The site on this YlxR domain-containing protein from Nitratifractor is crowded with arginines, spread over strands, loops and a helical stretch. An antibody docking here has to accommodate all that positive charge, along with the long aliphatic stems that carry it and the exposed backbone between them. All structures here are models, so every effect on binding is a prediction, not a measurement.

The target: MPVKKYPIRMCIACRNREPQHTLIRIQFESGQVMPYRGFGRSSYICRSCSQDSKRIKQLSKRFRIQEDVLVKLLKECTTDG

The starting antibody Fv: VH: QVQLVQSGAEVKKPGSSVKVSCKASGGISNIDSLSWVRQAPGQGLEWMGWIIPVDGATNYAQKFQGRVIITADESSNTAYMELNSLKSEDTAVYYCAKAYYEYGDDGYYEDYGAFDIWGQGTMVTVSS VL: DIVLTQTPLSLPVSLGDQASISCRSSQSLDYSDDYKFLHWYLQKPGQSPKLLIYKASERASGVPDRFSGSGSGTDFTLKISRVEAEDLGVYFCSQGGLTPEVTFGAGTKLELK

Backbone model:
């Protein structure tokens, strides 16, 4: 029986690669960042970067949202998996 | 299509600094990541670092850590590479280069780590 | 750091010859999902490098099919089935995408005998 295999995906913050299931998957569309809705373009952020204040500051600039809003969004994504 | 246009050639003395510019004609916010690569006369290519222009995140090659500063200014659509404490060994053509990326079948962003668009190069000569 | 060793460093040819250039990596560039993070560039005299092949075997837009890339793991090859004058210059292999860093081979000069 084949062992279930997760593809390796890149964190858009640090550019290190990890198995998909260890990463936070998000969607950025029309200037807005949101949890991945199951279709459309997506990106990944590793958990280490999601907890790093410097990375959060940089990502908040990239997504054009406040840092506390981004932190809340990423936390929601990790609890739902 | 993005085009990368670099500043003109420079002659510098040892110990000084140089700041090379790279203007993205199609807009720098459309570039996922931008790298700087140099080439000494008659020699190979040497990667110096990348920047993600929209957020300012950088990664520098260990050889240049502490001497190179890569920045981007979204309002002018221009990236910059500053190299400090110049030595004669820093004489080279300096290129900016745009990373190639695609979205895969599942919509996942994929950066292949290849450079599909290069600036024309900027010759920097360091001589006493 | 990942080191790329190209051979030969100089490759004299006659027009119409088949040419073959090797690139060996200090560690595997095959990461899961069959991605191969090895790329090839051609730099003609006085010009910026131009992407020829990405992901070991994929030709970039506008690259003729006489160029082919192959290989896996640590050993990669670029072949030119029939060398033309416009193919002369220096060929570089590069690794990128596997880690945040990028490295290049030393280059192979394709030149006329």
């Amino acid at each position: 029986m084949p062992v279930k295999k997760y593809p390796i995906r890149m964190c858009i913050a640090c550019r290190n690669r990890e198995p998909q299931h260890t990463l936070i998957r998000i969607q950025f569309e029309s200037g807005q960042v949101m949890p991945y809705r199951g279709f459309g373009r997506s990106s990944y952020i590793c958990r280490s970067c999601s907890q790093d204040s410097k990375r959060i500051k940089q990502l908040s600039k990239r997504f054009r949202i406040q840092e506390d809003v981004l932190v809340k969004l990423l936390k929601e994504c990790t609890t739902d998996g | 299509q993005v085009q990368l246009v670099q500043s003109g050639a420079e002659v510098k003395k040892p110990g000084s600094s140089v700041k090379v510019s790279c203007k993205a004609s199609g807009g720098i916010s459309n570039i996922d990541s931008l790298s700087w690569v140099r080439q000494a006369p008659g020699q190979g290519l040497e990667w110096m670092g990348w920047i993600i222009p929209v957020d300012g995140a950088t990664n520098y090659a260990q050889k240049f850590q502490g001497r190179v500063i890569i920045t981007a200014d979204e309002s002018s659509n221009t990236a910059y590479m500053e190299l400090n404490s110049l030595k004669s060994e820093d004489t080279a053509v300096y290129y900016c280069a745009k990373a190639y990326y695609e979205y895969g079948d599942d919509g996942y962003y994929e950066d292949y780590g290849a450079f599909d668009i290069w600036g024309q190069g900027t010759m920097v000569t360091v001589s006493s | 750091d990942i080191v790329l060793t190209q051979t030969p460093l100089s490759l004299p040819v006659s027009l119409g010859d088949q040419a073959s250039i090797s690139c060996r990596s200090s560690q595997s560039l095959d990461y899961s999902d069959d991605y191969k993070f090895l790329h090839w560039y051609l730099q003609k005299p006085g010009q910026s490098p131009k992407l020829l092949i990405y992901k070991a075997s994929e030709r970039a837009s506008g690259v003729p099919d006489r160029f082919s890339g192959s290989g896996s793991g640590t050993d990669f090859t670029l072949k030119i089935s029939r060398v033309e004058a416009e193919d002369l210059g220096v060929y570089f292999c590069s690794q990128g995408g596997l880690t945040p860093e990028v490295t290049f081979g030393a280059g192979t000069k394709l030149e006329l005998k």

Numbering runs sequentially along each chain. Each mutant is made from, and compared with, the best design so far, the baseline.

## Mutant 1: heavy-chain 54 and 107

We begin with heavy-chain Val54→Glu and Gly107→His. Val54, in CDR-H2, rests against the target's helical Arg62, while Gly107, in CDR-H3, hydrogen-bonds backbone to backbone with target strand residue Ser42. With both mutations, predicted affinity slips. The model finds no reliable placement, so there are no new contacts to read. A side chain at 107 may crowd the strand pairing.

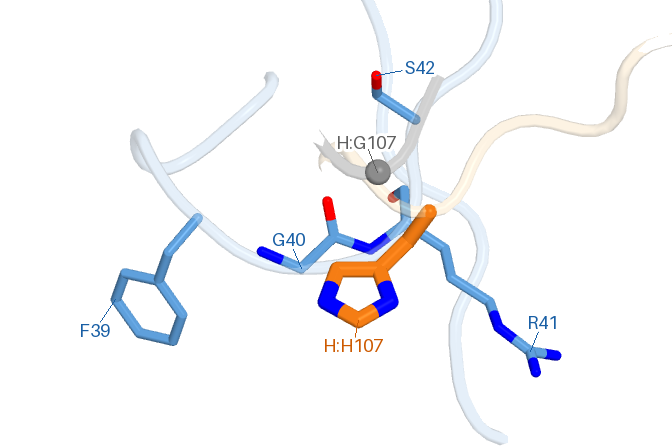
Heavy-chain Gly107→His, overlaid on the baseline pose near target Arg41 and Ser42, with the old side chain gray, the new orange and target residues blue. The close-ups each come from a single predicted structure, whose polar contacts are dashed; the description keeps to bonds found in a majority of the models.

## Mutant 2: heavy-chain 56 and 107

Heavy-chain Gly56→Met changes a CDR-H2 residue that grazes target Gln58, and Gly107→Leu revisits the partner of target Ser42. Computed engagement is reduced, and the docking is uncertain. Glycine permits backbone angles that other residues resist, so either loop could be strained.

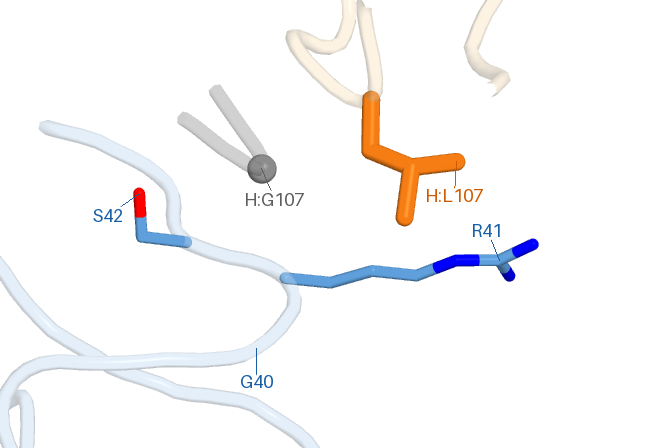
Heavy-chain Gly107→Leu, overlaid on the baseline pose beside target Gly40, Arg41 and Ser42.

## Mutant 3: heavy-chain 55 and 107

Heavy-chain Asp55→Asn neutralizes a residue that lies against target Gln58 and salt-bridges Arg62; Gly107→Ser adds a small side chain at the strand pairing. The modelled variant seems a weaker binder, with no dependable pose. Losing the charge could explain this, as could losing the glycine.

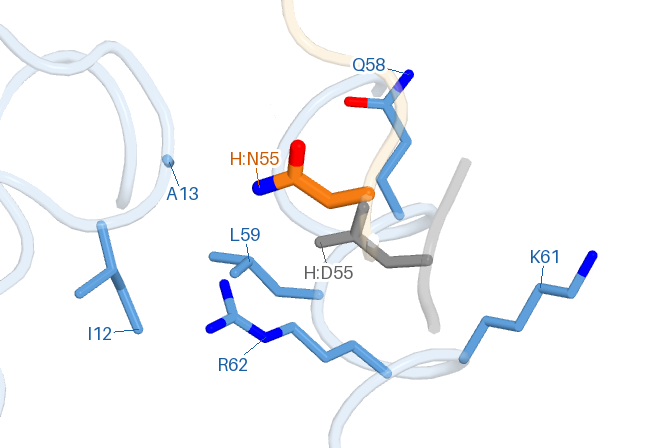
Heavy-chain Asp55→Asn near target Gln58, Lys61 and Arg62.

## Mutant 4: heavy-chain 52 and 54

Heavy-chain Ile52→Gln and Val54→Phe replace CDR-H2 residues that both lean on target Arg62. Relative to the baseline, the predicted association weakens. No binding mode emerges clearly; perhaps the longer side chains fit poorly around that arginine.

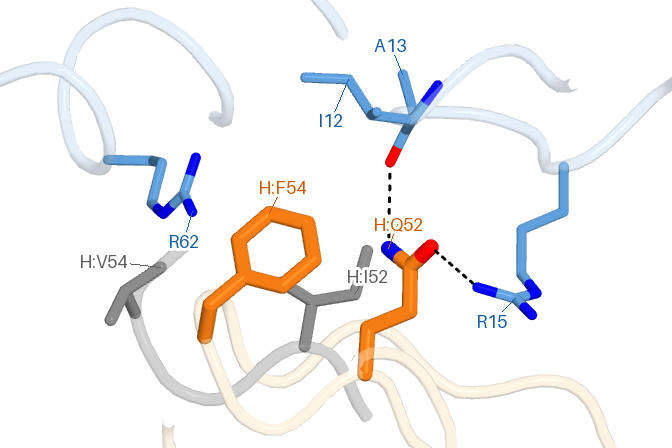
Heavy-chain Ile52→Gln and Val54→Phe near target Arg15 and Arg62.

## Mutant 5: heavy-chain 57 and 108

Heavy-chain Ala57→Asp alters a residue brushing target Arg55 and Gln58. Its companion, Tyr108→Pro, removes a ring that lies against target Arg9 and Tyr44 and hydrogen-bonds to the Met10 backbone. Here the pair lowers predicted binding and leaves the pose unresolved. Proline cannot reproduce the tyrosine's contacts and may also distort CDR-H3.

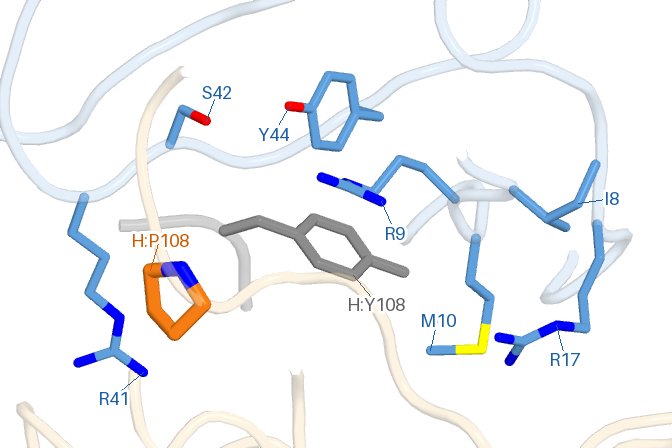
Heavy-chain Tyr108→Pro near target Arg9, Met10 and Tyr44.

## Mutant 6: heavy-chain 107 and 111

Heavy-chain Gly107→Asp, opposite target Ser42, comes with Asp111→Leu. Asp111 contacts target Met10, salt-bridges Arg15 and hydrogen-bonds to Arg17 through its backbone. Expected affinity falls, without a trustworthy complex to inspect. Leucine may suit that polar setting badly, though the glycine substitution is again a suspect.

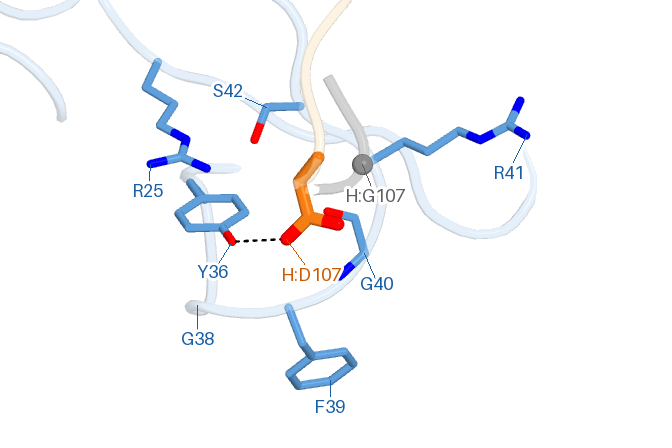
Heavy-chain Gly107→Asp near target Arg25, Arg41 and Ser42.

## Mutant 7: heavy-chain 103 and 108

Heavy-chain Tyr103→Trp enlarges the CDR-H3 ring resting on target Arg41, and Tyr108→Lys replaces the one against target Arg9 and Tyr44. Predicted engagement drops, and the model cannot settle on a placement. Lysine beside Arg9 would plausibly be repelled, and tryptophan may be too bulky.

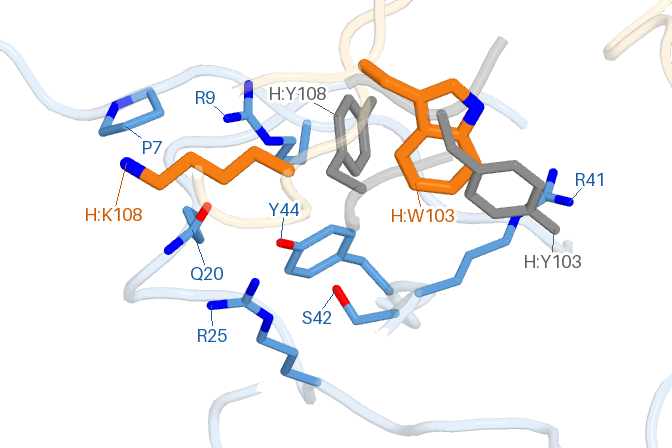
Heavy-chain Tyr108→Lys and Tyr103→Trp near target Arg9, Arg41 and Tyr44.

## Mutant 8: heavy-chain 52 and 106

Heavy-chain Ile52→Leu reshapes a contact with target Arg62. Alongside it, Asp106→Pro removes an acid that bridges target Arg9 and Arg25 and also bonds to Arg25 through its backbone. In the model this looks a weaker binder, and its orientation is doubtful. Proline, uncharged and conformationally restrictive, seems the likelier cause.

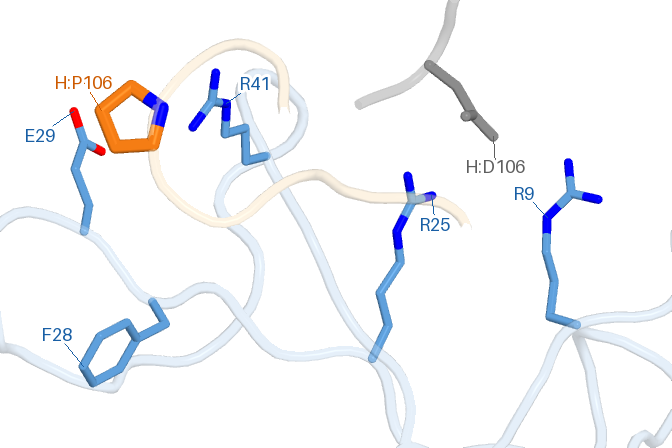
Heavy-chain Asp106→Pro, overlaid on the baseline pose near target Arg9 and Arg25.

## Mutant 9: heavy-chain 109 and light-chain 99

Heavy-chain Tyr109→Ser shrinks a residue that covers target Met10 and pairs with the Ser42 backbone. Light-chain Thr99→Ser, in CDR-L3, trims one that skims target Arg15. Together they weaken the computed association, and no convincing pose results. Serine could keep the backbone bond, so the missing ring may matter more.

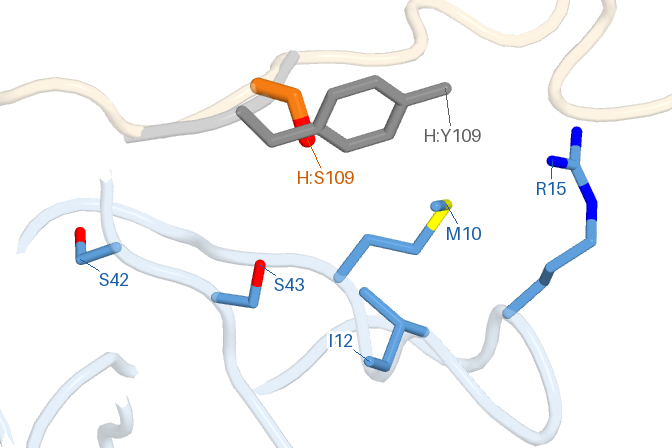
Heavy-chain Tyr109→Ser near target Met10, Ile12 and Ser42.

## Mutant 10: heavy-chain 52 and 58

Heavy-chain Ile52→Thr puts a smaller, polar residue against target Arg62, and Thr58→Asp adds charge at a CDR-H2 position with no lasting target contact. Here predicted binding rises sharply, and both mutations enter the baseline. Thr52 only grazes target Arg15 and Arg62, Asp58 makes no steady contact, and heavy-chain Asp106 loses its bridge to target Arg9. These contacts do not explain the gain. Reduced crowding or longer-range attraction to the basic surface might.

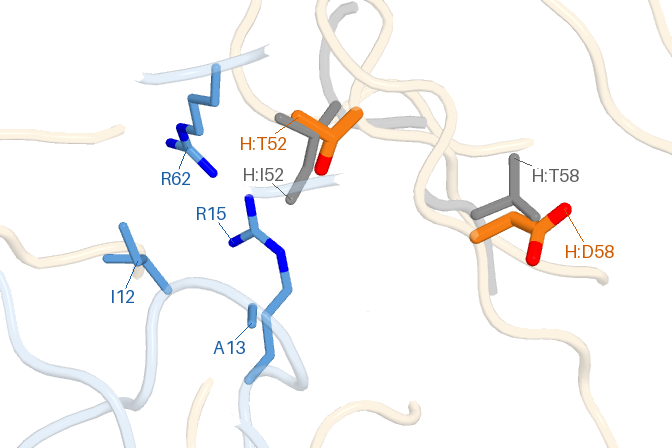
Heavy-chain Ile52→Thr and Thr58→Asp, with target Arg15 and Arg62.

## Mutant 11: heavy-chain 99 and light-chain 34

Heavy-chain Ala99→Asp charges a CDR-H3 position that has no stable contact with the target. Light-chain Asp34→Glu lengthens a CDR-L1 acid salt-bridged to target Arg9. Predicted affinity plunges, and the pose becomes unreliable. Asp99 may disturb the base of its loop, or glutamate may overreach; extra negative charge alone is apparently not enough.

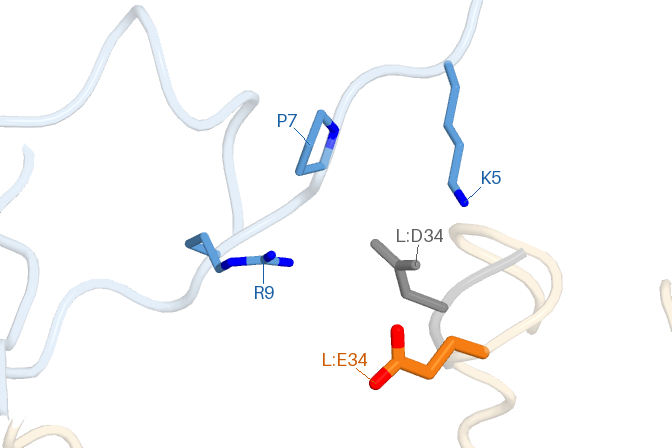
Light-chain Asp34→Glu, overlaid on the baseline pose near target Lys5, Pro7 and Arg9.

## Mutant 12: heavy-chain 31 and light-chain 37

Heavy-chain Ile31→Tyr enlarges a CDR-H1 residue with no regular target contact, while light-chain Phe37→Leu removes a CDR-L1 ring lying against target Arg17. Modelled engagement is reduced. Tyr31 brushes target Arg15, Phe28 and Ser43, but Leu37 hardly reaches Arg17. Heavy-chain Asp106 regains its bridge to target Arg9, while heavy-chain Tyr109 loses target Ile12 and its Ser42 pairing. Leucine may be a poor substitute for an aromatic face against arginine.

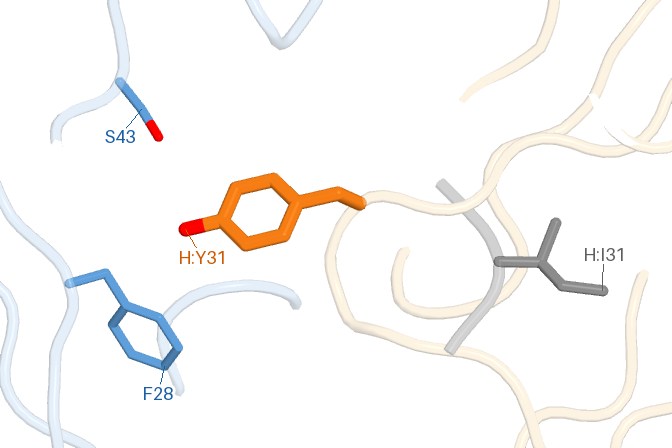
Heavy-chain Ile31→Tyr near target Phe28 and Ser43, with the baseline overlaid on the new pose.

## Mutant 13: heavy-chain 103 and 111

Heavy-chain Tyr103→Phe removes the hydroxyl from the ring on target Arg41, and Asp111→Asn neutralizes the acid bridging target Arg15. The modelled variant seems no different as a binder, so the baseline stays. Phe103 still rests on Arg41; Asn111 keeps target Met10 but loses the salt bridge and the Arg17 backbone bond. New hydrogen bonds from heavy-chain Ser33 and Thr52 to Arg15 may compensate.

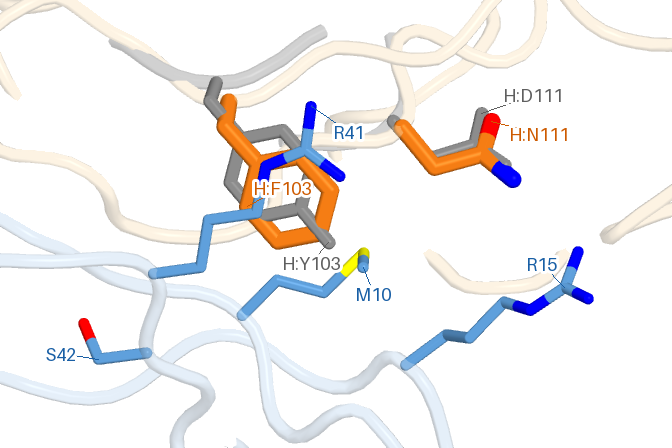
Heavy-chain Asp111→Asn and Tyr103→Phe near target Met10, Arg15 and Arg41.

## Mutant 14: heavy-chain 31 and light-chain 96

Heavy-chain Ile31→Tyr returns, now with light-chain Gly96→Val in CDR-L3; neither original residue holds a steady target contact. The pair strengthens the predicted association and is carried forward. Tyr31 makes the same light contacts as before, and Val96 just reaches target Arg17. Heavy-chain Asn30, Trp50 and Asp106 pick up target Arg62, Cys14 and Arg9, respectively. Since both Tyr31 mutants share that change, their difference points to the light chain around Arg17, though Tyr31's own contribution remains unknown.

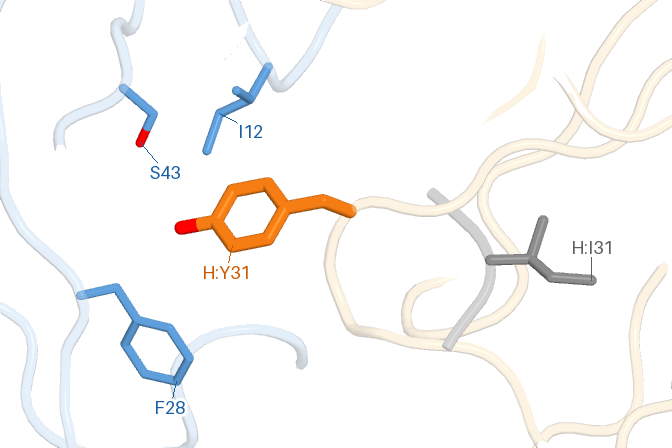
Heavy-chain Ile31→Tyr near target Ile12, Phe28 and Ser43, with the previous baseline overlaid on the new pose.

## Mutant 15: heavy-chain 103 and light-chain 60

Heavy-chain Tyr103→Gly deletes the ring on target Arg41, and light-chain Ala60→Phe enlarges a CDR-L2 residue without a persistent target contact. Here computed binding rises, and both mutations are kept. Neither new residue engages the target steadily. Instead, heavy-chain Tyr109 leaves target Met10 and Ile12 to lie against and hydrogen-bond with Arg41, and heavy-chain Asp111 adds a salt bridge to target Arg17. Gly103 may make room for this rearrangement, but a role for Phe60 cannot be excluded.

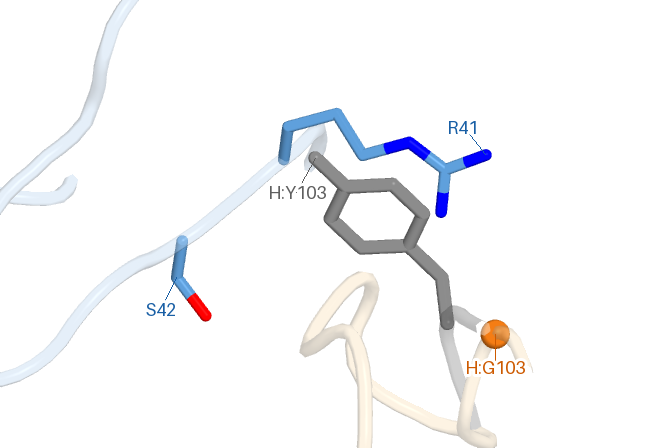
Heavy-chain Tyr103→Gly near target Arg41 and Ser42.

## Mutant 16: heavy-chain 30 and 107

Heavy-chain Asn30→Arg changes a CDR-H1 residue hydrogen-bonded to target Arg62, and Gly107→Tyr puts a ring at the pairing with target Ser42. Expected affinity slips. Arg30 bonds to the Arg62 backbone but sits near the like charge of target Arg64. Tyr107 meets target Phe28 and bonds to Ser43 instead of Ser42, while heavy-chain Asp106 loses both target Arg9 and Arg25. Repulsion and a displaced CDR-H3 probably share the blame.

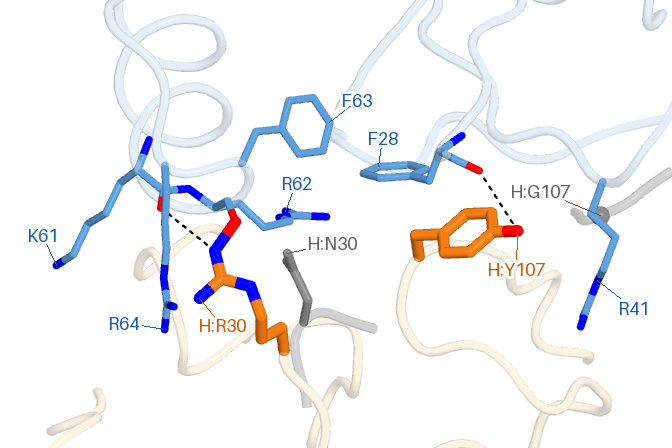
Heavy-chain Gly107→Tyr and Asn30→Arg near target Phe28, Arg62 and Arg64, with the baseline overlaid on the new pose.

## Mutant 17: light-chain 32 and 33

Light-chain Ser32→Ala and Asp33→Asn alter CDR-L1 residues that make no consistent target contact. Predicted engagement is comparable to the baseline, which is retained. Both new residues touch target Ile8, and Asn33 bonds to its backbone, but light-chain Tyr35 lets go of target Ile8 and Arg17. The gains and losses seem to cancel.

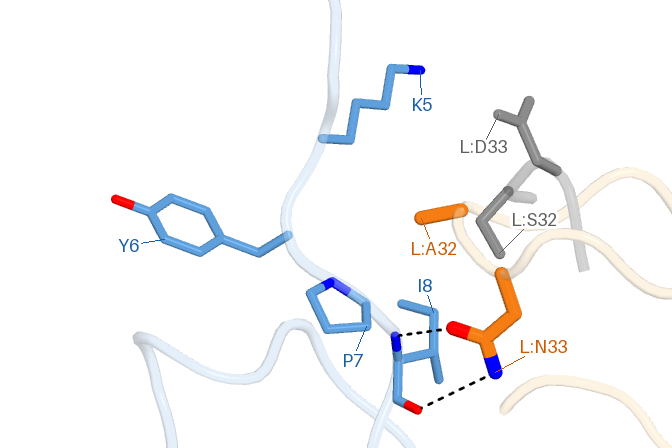
Light-chain Ser32→Ala and Asp33→Asn near target Pro7 and Ile8, with the baseline overlaid on the new pose.

## What this target wants

The best design is mutant 15, carrying heavy-chain Ile31→Tyr, Ile52→Thr, Thr58→Asp and Tyr103→Gly with light-chain Ala60→Phe and Gly96→Val. It is predicted to bind far better than the start, with a confidently modelled interface.

Its sequence: VH: QVQLVQSGAEVKKPGSSVKVSCKASGGISNYDSLSWVRQAPGQGLEWMGWITPVDGADNYAQKFQGRVIITADESSNTAYMELNSLKSEDTAVYYCAKAYYEGGDDGYYEDYGAFDIWGQGTMVTVSS VL: DIVLTQTPLSLPVSLGDQASISCRSSQSLDYSDDYKFLHWYLQKPGQSPKLLIYKASERFSGVPDRFSGSGSGTDFTLKISRVEAEDLGVYFCSQVGLTPEVTFGAGTKLELK

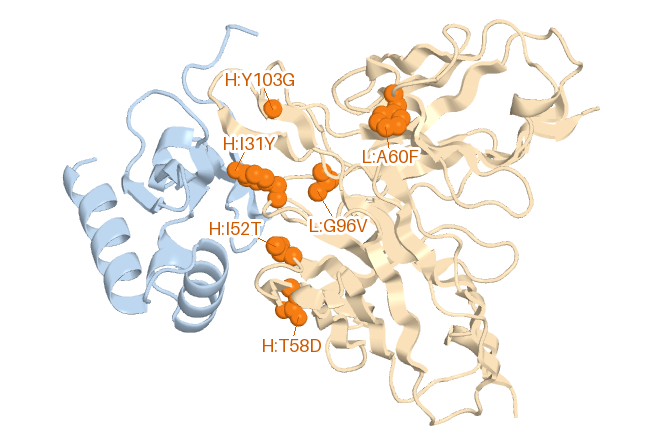
The final complex, with the target pale blue, the antibody pale orange and side chains that differ from the start as orange spheres.

The predictions favor meeting these arginines with well-placed acids and aromatic faces. Heavy-chain CDR-H3 forms the core: Asp106 bridges target Arg9 and Arg25, Gly107 pairs with Ser42, Tyr108 lies against Arg9 and Tyr44, and Tyr109 holds Arg41. Heavy-chain Asp111 bridges target Arg15 and Arg17, although asparagine was tolerated there in one pairing.

On the flanks, heavy-chain Asn30, Val54 and Asp55 surround target Arg62, and heavy-chain Trp50 covers target Cys14 and Arg15. Light-chain Tyr35, Phe37, Val96 and Leu98 give target Arg17 an aromatic and aliphatic bed. The models also favor compact residues at heavy-chain 52 and 103.

Because every mutation came with a partner, individual assignments remain inferences. Still, the predictions argue against any side chain at heavy-chain 107, proline at 106 or 108, stripping the rings from heavy-chain 108 and 109 or light-chain 37, and placing positive charge beside the target's arginines.